The starting design was a 63-residue minibinder that laid its fourth helix across the target, a DUF3806 domain-containing protein from Acidobacteriota.

Target sequence: MSDVRKRLESASFPDLGAMMEGYAQGAVETAQRDFRQTLDNSPDSVDVLDEILVMVGESPDRDLDYEVRLWGSYLGEIIRLRYAGSWEMTQYPGGTVAVPAVNVRGSRLFPLMKVYRRLTAGEEEDLRSFYNMVTERLGRPAQVN

Starting binder: QELLEALEEFEKEFGFDPSEIFNMDDEELKKMLKKKFPDSSKETIFQIYLFIRFFKQIIKFNR

A model of the two together, with the target as the first chain:
Amino acid sequence: MSDVRKRLESASFPDLGAMMEGYAQGAVETAQRDFRQTLDNSPDSVDVLDEILVMVGESPDRDLDYEVRLWGSYLGEIIRLRYAGSWEMTQYPGGTVAVPAVNVRGSRLFPLMKVYRRLTAGEEEDLRSFYNMVTERLGRPAQVN
Amino acid sequence: QELLEALEEFEKEFGFDPSEIFNMDDEELKKMLKKKFPDSSKETIFQIYLFIRFFKQIIKFNR
């Protein structure tokens, strides 16, 4: 178990947003240390993340629950920051319980479940197509200049 | 508050004891969920585990 994972899983957080920010920062640290990749919160980093997920999905030792929390929080954070959204717990469509979602202008996005599908179903669930669909539905970012 | 309401509904529906779950490590929790929900899909079990993980790291229980 990595030092990043030990720190994240032993932590307590005041709310969901703080937890997601913590895990997203852990993703940035893990990408740099373990994959020699930079996750810089840019739209282009979605492709970097997708490459990382290919490697994670091929690892026999992966802990799917942890990987989804780690990489899904990063994917959600870049969308939240770009569109001034917020984290909330809400029921995934067709699901049984509430899971983390990013609420952006009334739309609910499920980046953790998107990463789950990327890792379990493969190439058809690529992150670029998801991110492009999000930007098409939401239009301009929160800062329009 | 939405989190607390969701936990209460989950406890009612599935009969979980929060103090028991709080004291389980991840491997015990995953095994318990597979045993309690043998007819549920892998994705459903995953969503339940994810939900419980968020409660464990956000909500502190007094015993």

Binder F46, L50 and F54 covered a largely hydrophobic surface that included target L16, M19, V68, P100, L112 and M113. Further along, binder Q57 hydrogen-bonded to the target's backbone, while K30, on the third helix, formed salt bridges with target D63 and D65.

Nothing here was measured; every structure and effect was predicted. Each variant was built on, and compared with, the best design so far, called the baseline.

The first variant made the substitution F61→H, where the phenylalanine had no lasting target contact. It was predicted to leave the complex about as stable, and the baseline stood. The histidine hydrogen-bonded to target S12 and lay against F13 and P14, but these contacts brought no clear benefit.

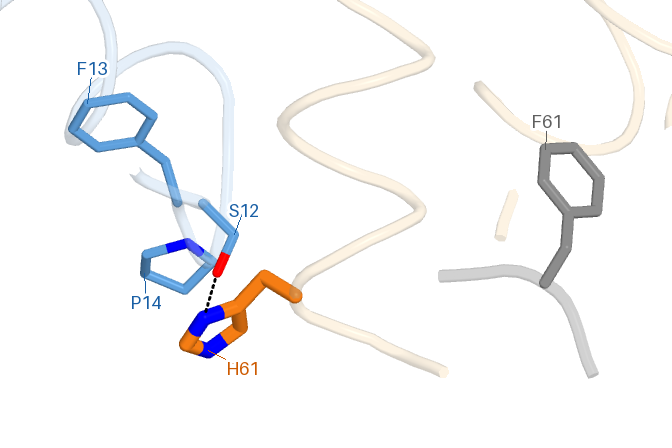
F61→H beside target S12, F13 and P14, with the old binder overlaid on the new pose, the old side chain gray, the new one orange and target residues blue. In every panel, a dashed line is a polar contact in that particular model; the discussion ignores those that don't recur across predictions.

Next came E43→K with Q57→F. The glutamate had rested on target M113 and Y116; the glutamine had hydrogen-bonded to target Y23 and the backbone of L8, A11 and F13. This variant was predicted to be a far worse binder and was dropped. It had no reliable pose. Phenylalanine cannot reproduce glutamine's side-chain hydrogen bonds, a plausible cause, though the lysine may have contributed.

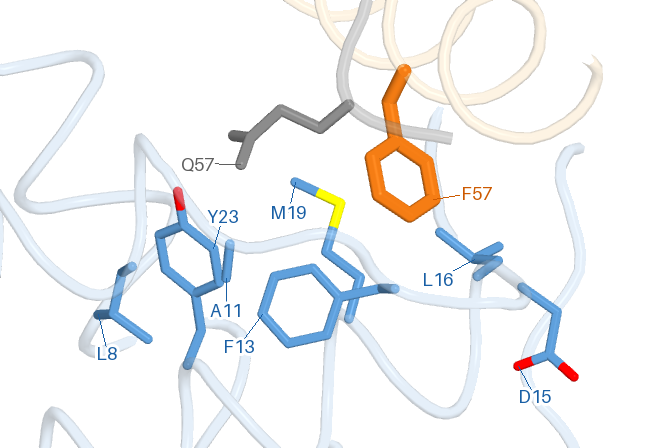
Q57→F near target L8, A11, F13 and Y23.

D26→F, F46→L, F51→A and I58→A were tried together. The aspartate had sat near the like-charged target E9, while F46 had covered target D65, V68, M113 and Y116, F51 had touched V97, and I58 had met D15, L16 and M19. With these introduced, predicted binding weakened greatly, and none was kept. No dependable pose emerged; shrinking several hydrophobic side chains at once probably removed too much packing.

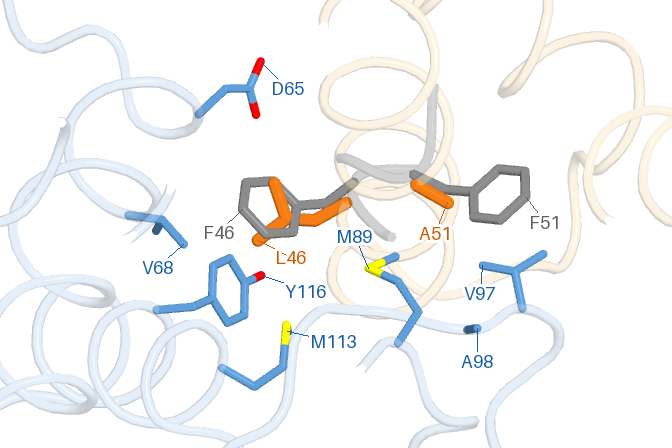
F46→L and F51→A near target V68, V97, M113 and Y116.

L3→I and I58→L altered residues that had touched, respectively, target M89 and target D15, L16 and M19. The pair was predicted to be affinity-neutral and was not adopted. I3 only grazed target M89, and L58 kept D15 and M19 but lost L16, so those weakened contacts seemed dispensable.

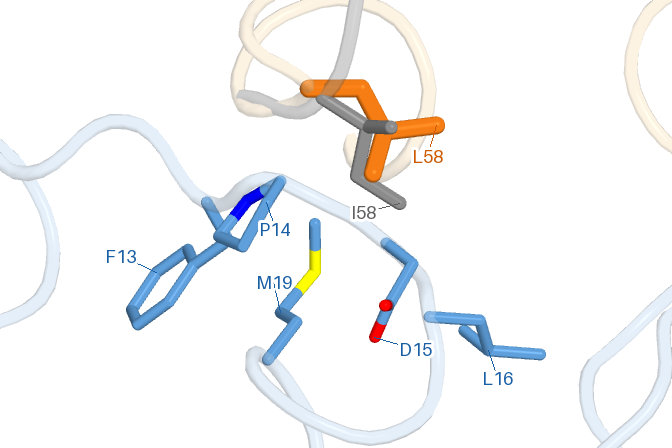
I58→L beside target D15, L16 and M19.

Another variant combined L3→F, F51→H, Q57→I and K60→H. The old residues had contacted, in turn, target M89, V97, the region around A11 and Y23, and S12. The combination destabilized the modelled complex and was discarded. Its pose was uncertain. Losing glutamine's hydrogen bonds was again a candidate cause, without being isolated.

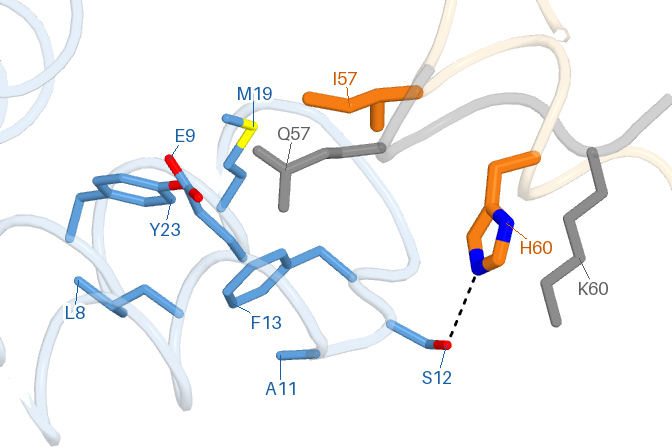
Q57→I and K60→H near target A11, S12, F13 and Y23.

I58→V shortened the side chain lying on target D15, L16 and M19. This variant was predicted to be a better binder and became the baseline. Valine touched only target D15, so added contact could not explain the gain. A compact side chain may have let the helix settle more comfortably.

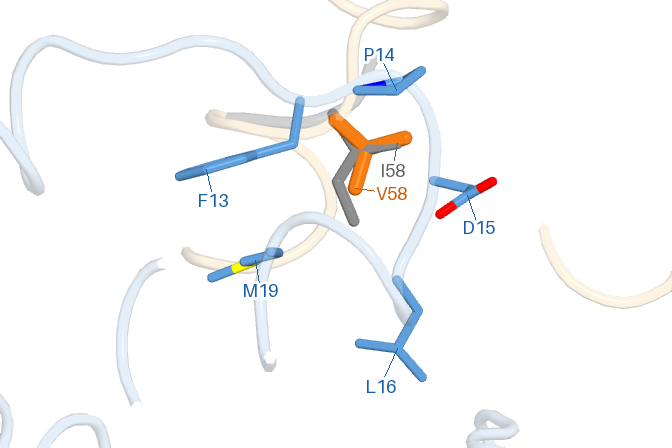
I58→V beside target D15, L16 and M19.

E43→G removed the side chain resting on target M113 and Y116. With glycine introduced, predicted binding weakened, and the glutamate stayed. Glycine scarcely reached target Y116. Lost packing was a likely cause, along with glycine's tendency to loosen helices.

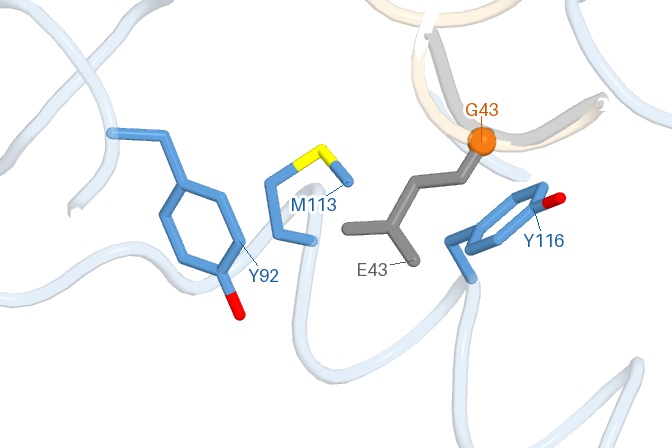
E43→G near target Y92, M113 and Y116.

F51→H, R53→K, F54→V and F61→H came next. In the baseline, F51 touched target V97 and A98, R53 paired with target E9 near the like-charged R69, F54 met target L16 and M89, and F61 had no persistent partner. The set was predicted to be affinity-enhancing and was carried forward. H51 hydrogen-bonded to the backbone of target A98, K53 kept the salt bridge, V54 met target M19, M89 and P100, and H61 engaged target S12 to P14. The bond to A98 may have helped, but no single substitution could be credited.

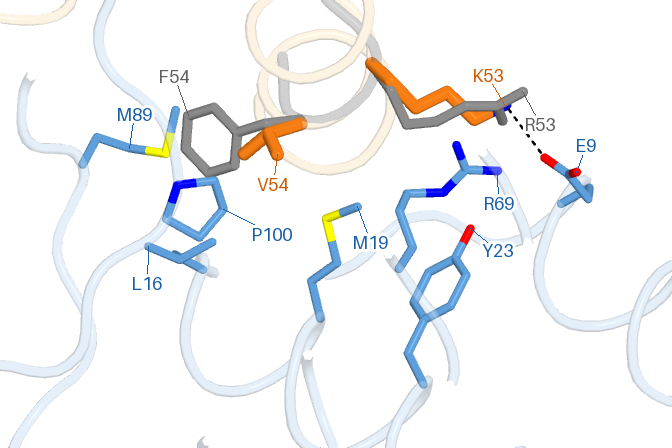
R53→K and F54→V among target E9, M19, R69, M89 and P100.

V54→I enlarged the residue touching target M19, M89 and P100. The complex was predicted to be about as stable, so valine remained. Isoleucine also reached target L16, suggesting room for an extra methyl group but little reward for it.

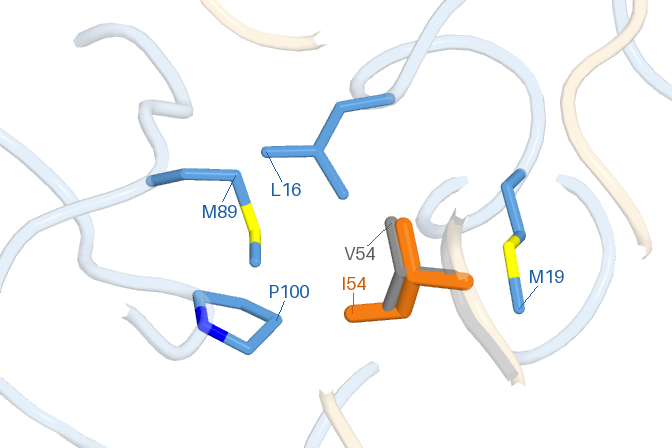
V54→I among target L16, M19, M89 and P100.

N62→H replaced an asparagine that lay against target P14 and hydrogen-bonded to its backbone. The variant was predicted to bind about as well as the baseline, which was retained. Histidine preserved both interactions, probably because it too can donate a hydrogen bond.

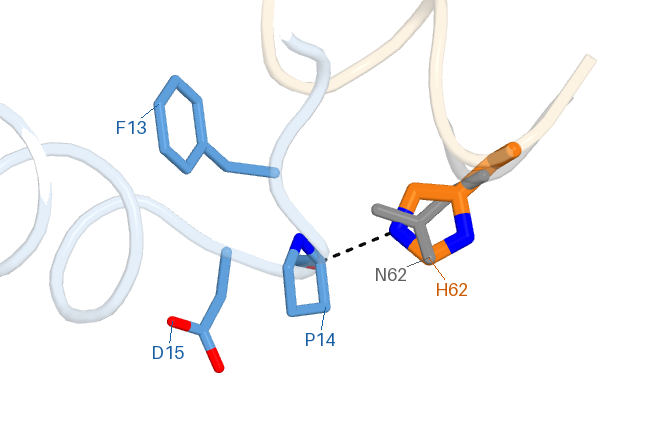
N62→H beside target F13, P14 and D15.

I48→M and Y49→F changed residues resting on target V97 and D65, respectively. Introducing them improved predicted binding, and both were kept. Each retained its partner, while binder E13 gained a hydrogen bond to the backbone of target A98 and binder F46 reached target L64. The benefit may have come from this wider adjustment.

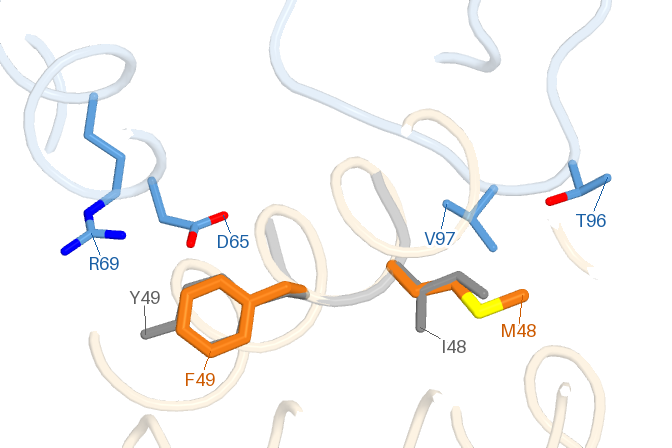
Y49→F and I48→M near target D65 and V97.

A6→L, S40→A, E43→R and N62→H followed. A6 and S40 had no regular target contact, E43 lay on target M113 and Y116 and paired with R117, and N62 now only brushed target P14. The group was predicted to be affinity-enhancing and became the baseline. R43 gave up the salt bridge but extended its packing to target Y92, and H62 hydrogen-bonded to the backbone of target P14. L6 and A40 stayed off the interface. Arginine suits aromatic neighbours, though its share of the gain was unknown.

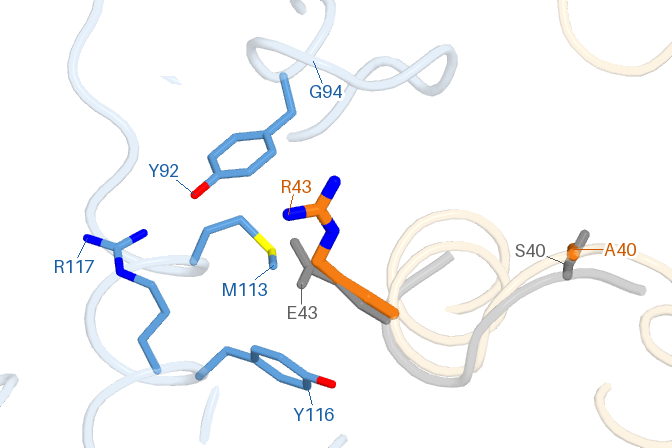
E43→R and S40→A, with target Y92, M113, Y116 and R117.

The next variant carried Q47→V, L50→Y, H51→M and V58→L. Q47 had touched target Y92, V97, V99 and M113; L50, target R69, V99, P100 and L112; H51, target M89 and A98; and V58, target D15. The set greatly destabilized the modelled complex and was rejected. V47 lost target Y92 and V99, and M51 lost the hydrogen bond to A98. Y50 and L58 touched more of the target, but may have crowded it.

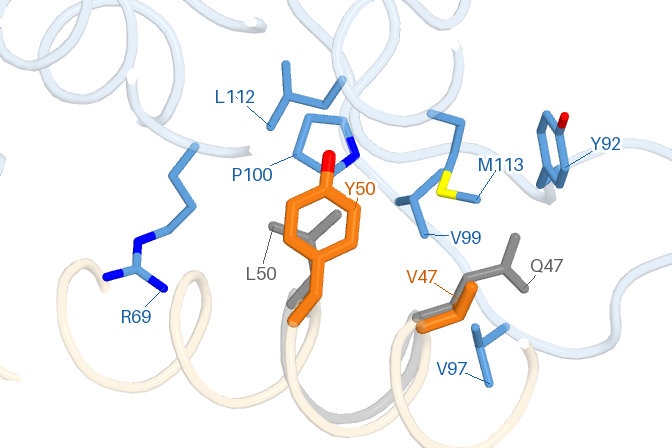
L50→Y and Q47→V among target R69, Y92, V99, P100 and L112.

E13→R was then paired with L50→Y, changing the glutamate bonded to the backbone of target A98 and the leucine set among target R69, V99, P100 and L112. This variant was predicted to be a far worse binder and was set aside. R13 made no lasting contact, and Y50 lost target V99. Both tyrosine variants had fared badly, suggesting a site too tight for the ring, although it was never tested alone.

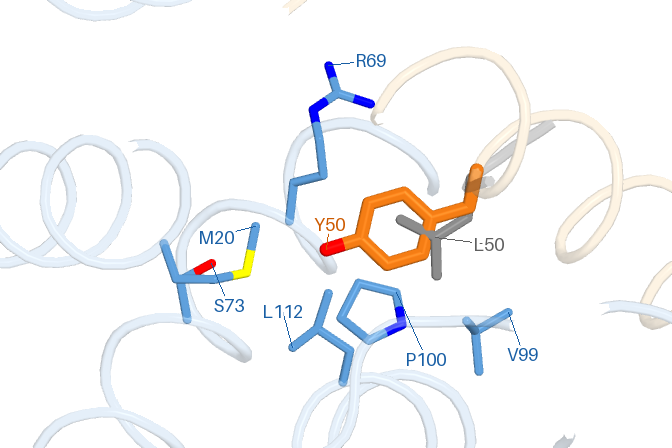
L50→Y among target R69, V99, P100 and L112.

Q1→S and E5→R altered binder residues with no steady hold on the target. With both introduced, predicted binding improved, and they joined the baseline. Neither new residue engaged the target, so contacts did not explain the result.

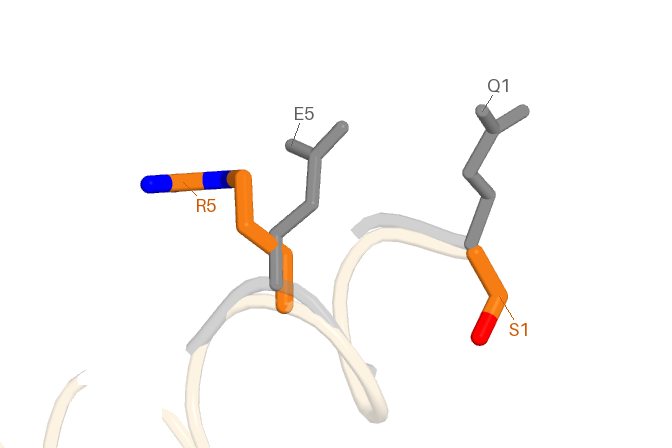
Q1→S and E5→R, with no target residue close enough to draw.

R43→K, F46→V, K53→Y and K60→L were made together. R43 and F46 had shared target M113 and Y116, K53 had lain against target R69, and K60 had hydrogen-bonded to the backbone of target S10. The set was predicted to be strongly affinity-reducing and was dropped. No trustworthy pose resulted. Losing the broad F46 ring was one possible cause among several.

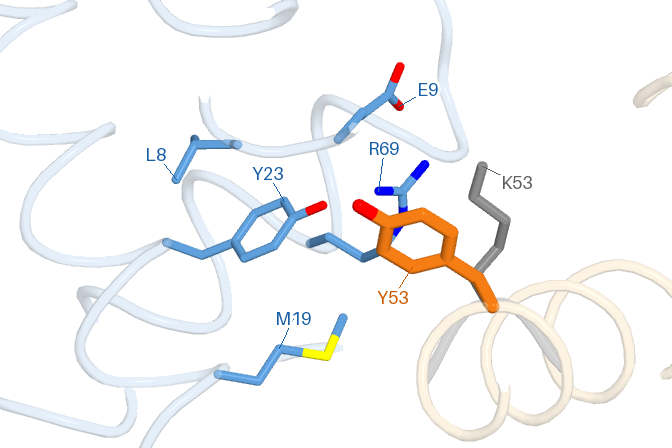
K53→Y near target E9, Y23 and R69, with the variant overlaid on the earlier design's pose.

F10→V shrank a binder residue that no longer touched the target consistently. It was predicted to destabilize the complex, so phenylalanine stayed. Valine made no steady contact either, but binder E13 lost its bond to target A98. The ring may have helped position the first helix from within the binder.

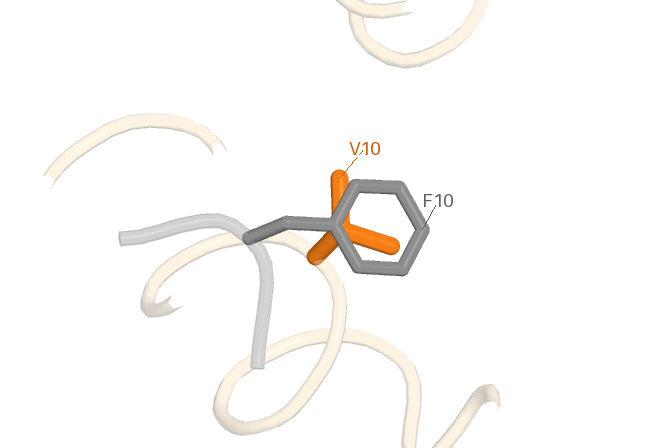
F10→V, with no target residue close enough to draw.

The best design overall was the baseline established by Q1→S and E5→R. It had a confidently modelled interface and was predicted to bind far better than the start.

Final binder: SELLRLLEEFEKEFGFDPSEIFNMDDEELKKMLKKKFPDASKRTIFQMFLHIKVFKQVIKHHR

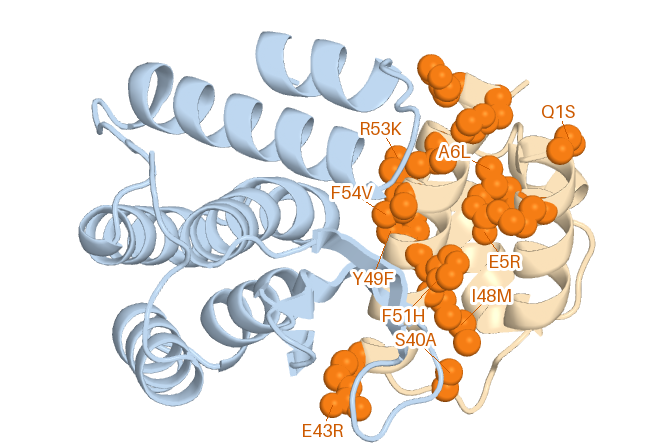
The final complex, with the target pale blue, the binder pale orange and side chains that differ from the start as orange spheres.

The predictions favored an interface carried by the binder's fourth helix: a broad aromatic at 46 over target V68, M113 and Y116, leucine at 50 against target V99, P100 and L112, and glutamine at 57 bonding to target Y23 and the nearby backbone. Evidence for these came only from combined substitutions. Binder position 43 suited a long side chain such as arginine, 54 accepted valine or isoleucine, and 58 did best with valine. Binder E13 and H51 supplied hydrogen bonds to the backbone of target A98, while Q47 and M48 covered target V97.

The predictions argued against glycine at binder position 43 and valine at 10 and, less conclusively, against tyrosine at 50, a smaller residue at 46 or a nonpolar one at 57. Extra contacts alone did not reliably improve predicted binding.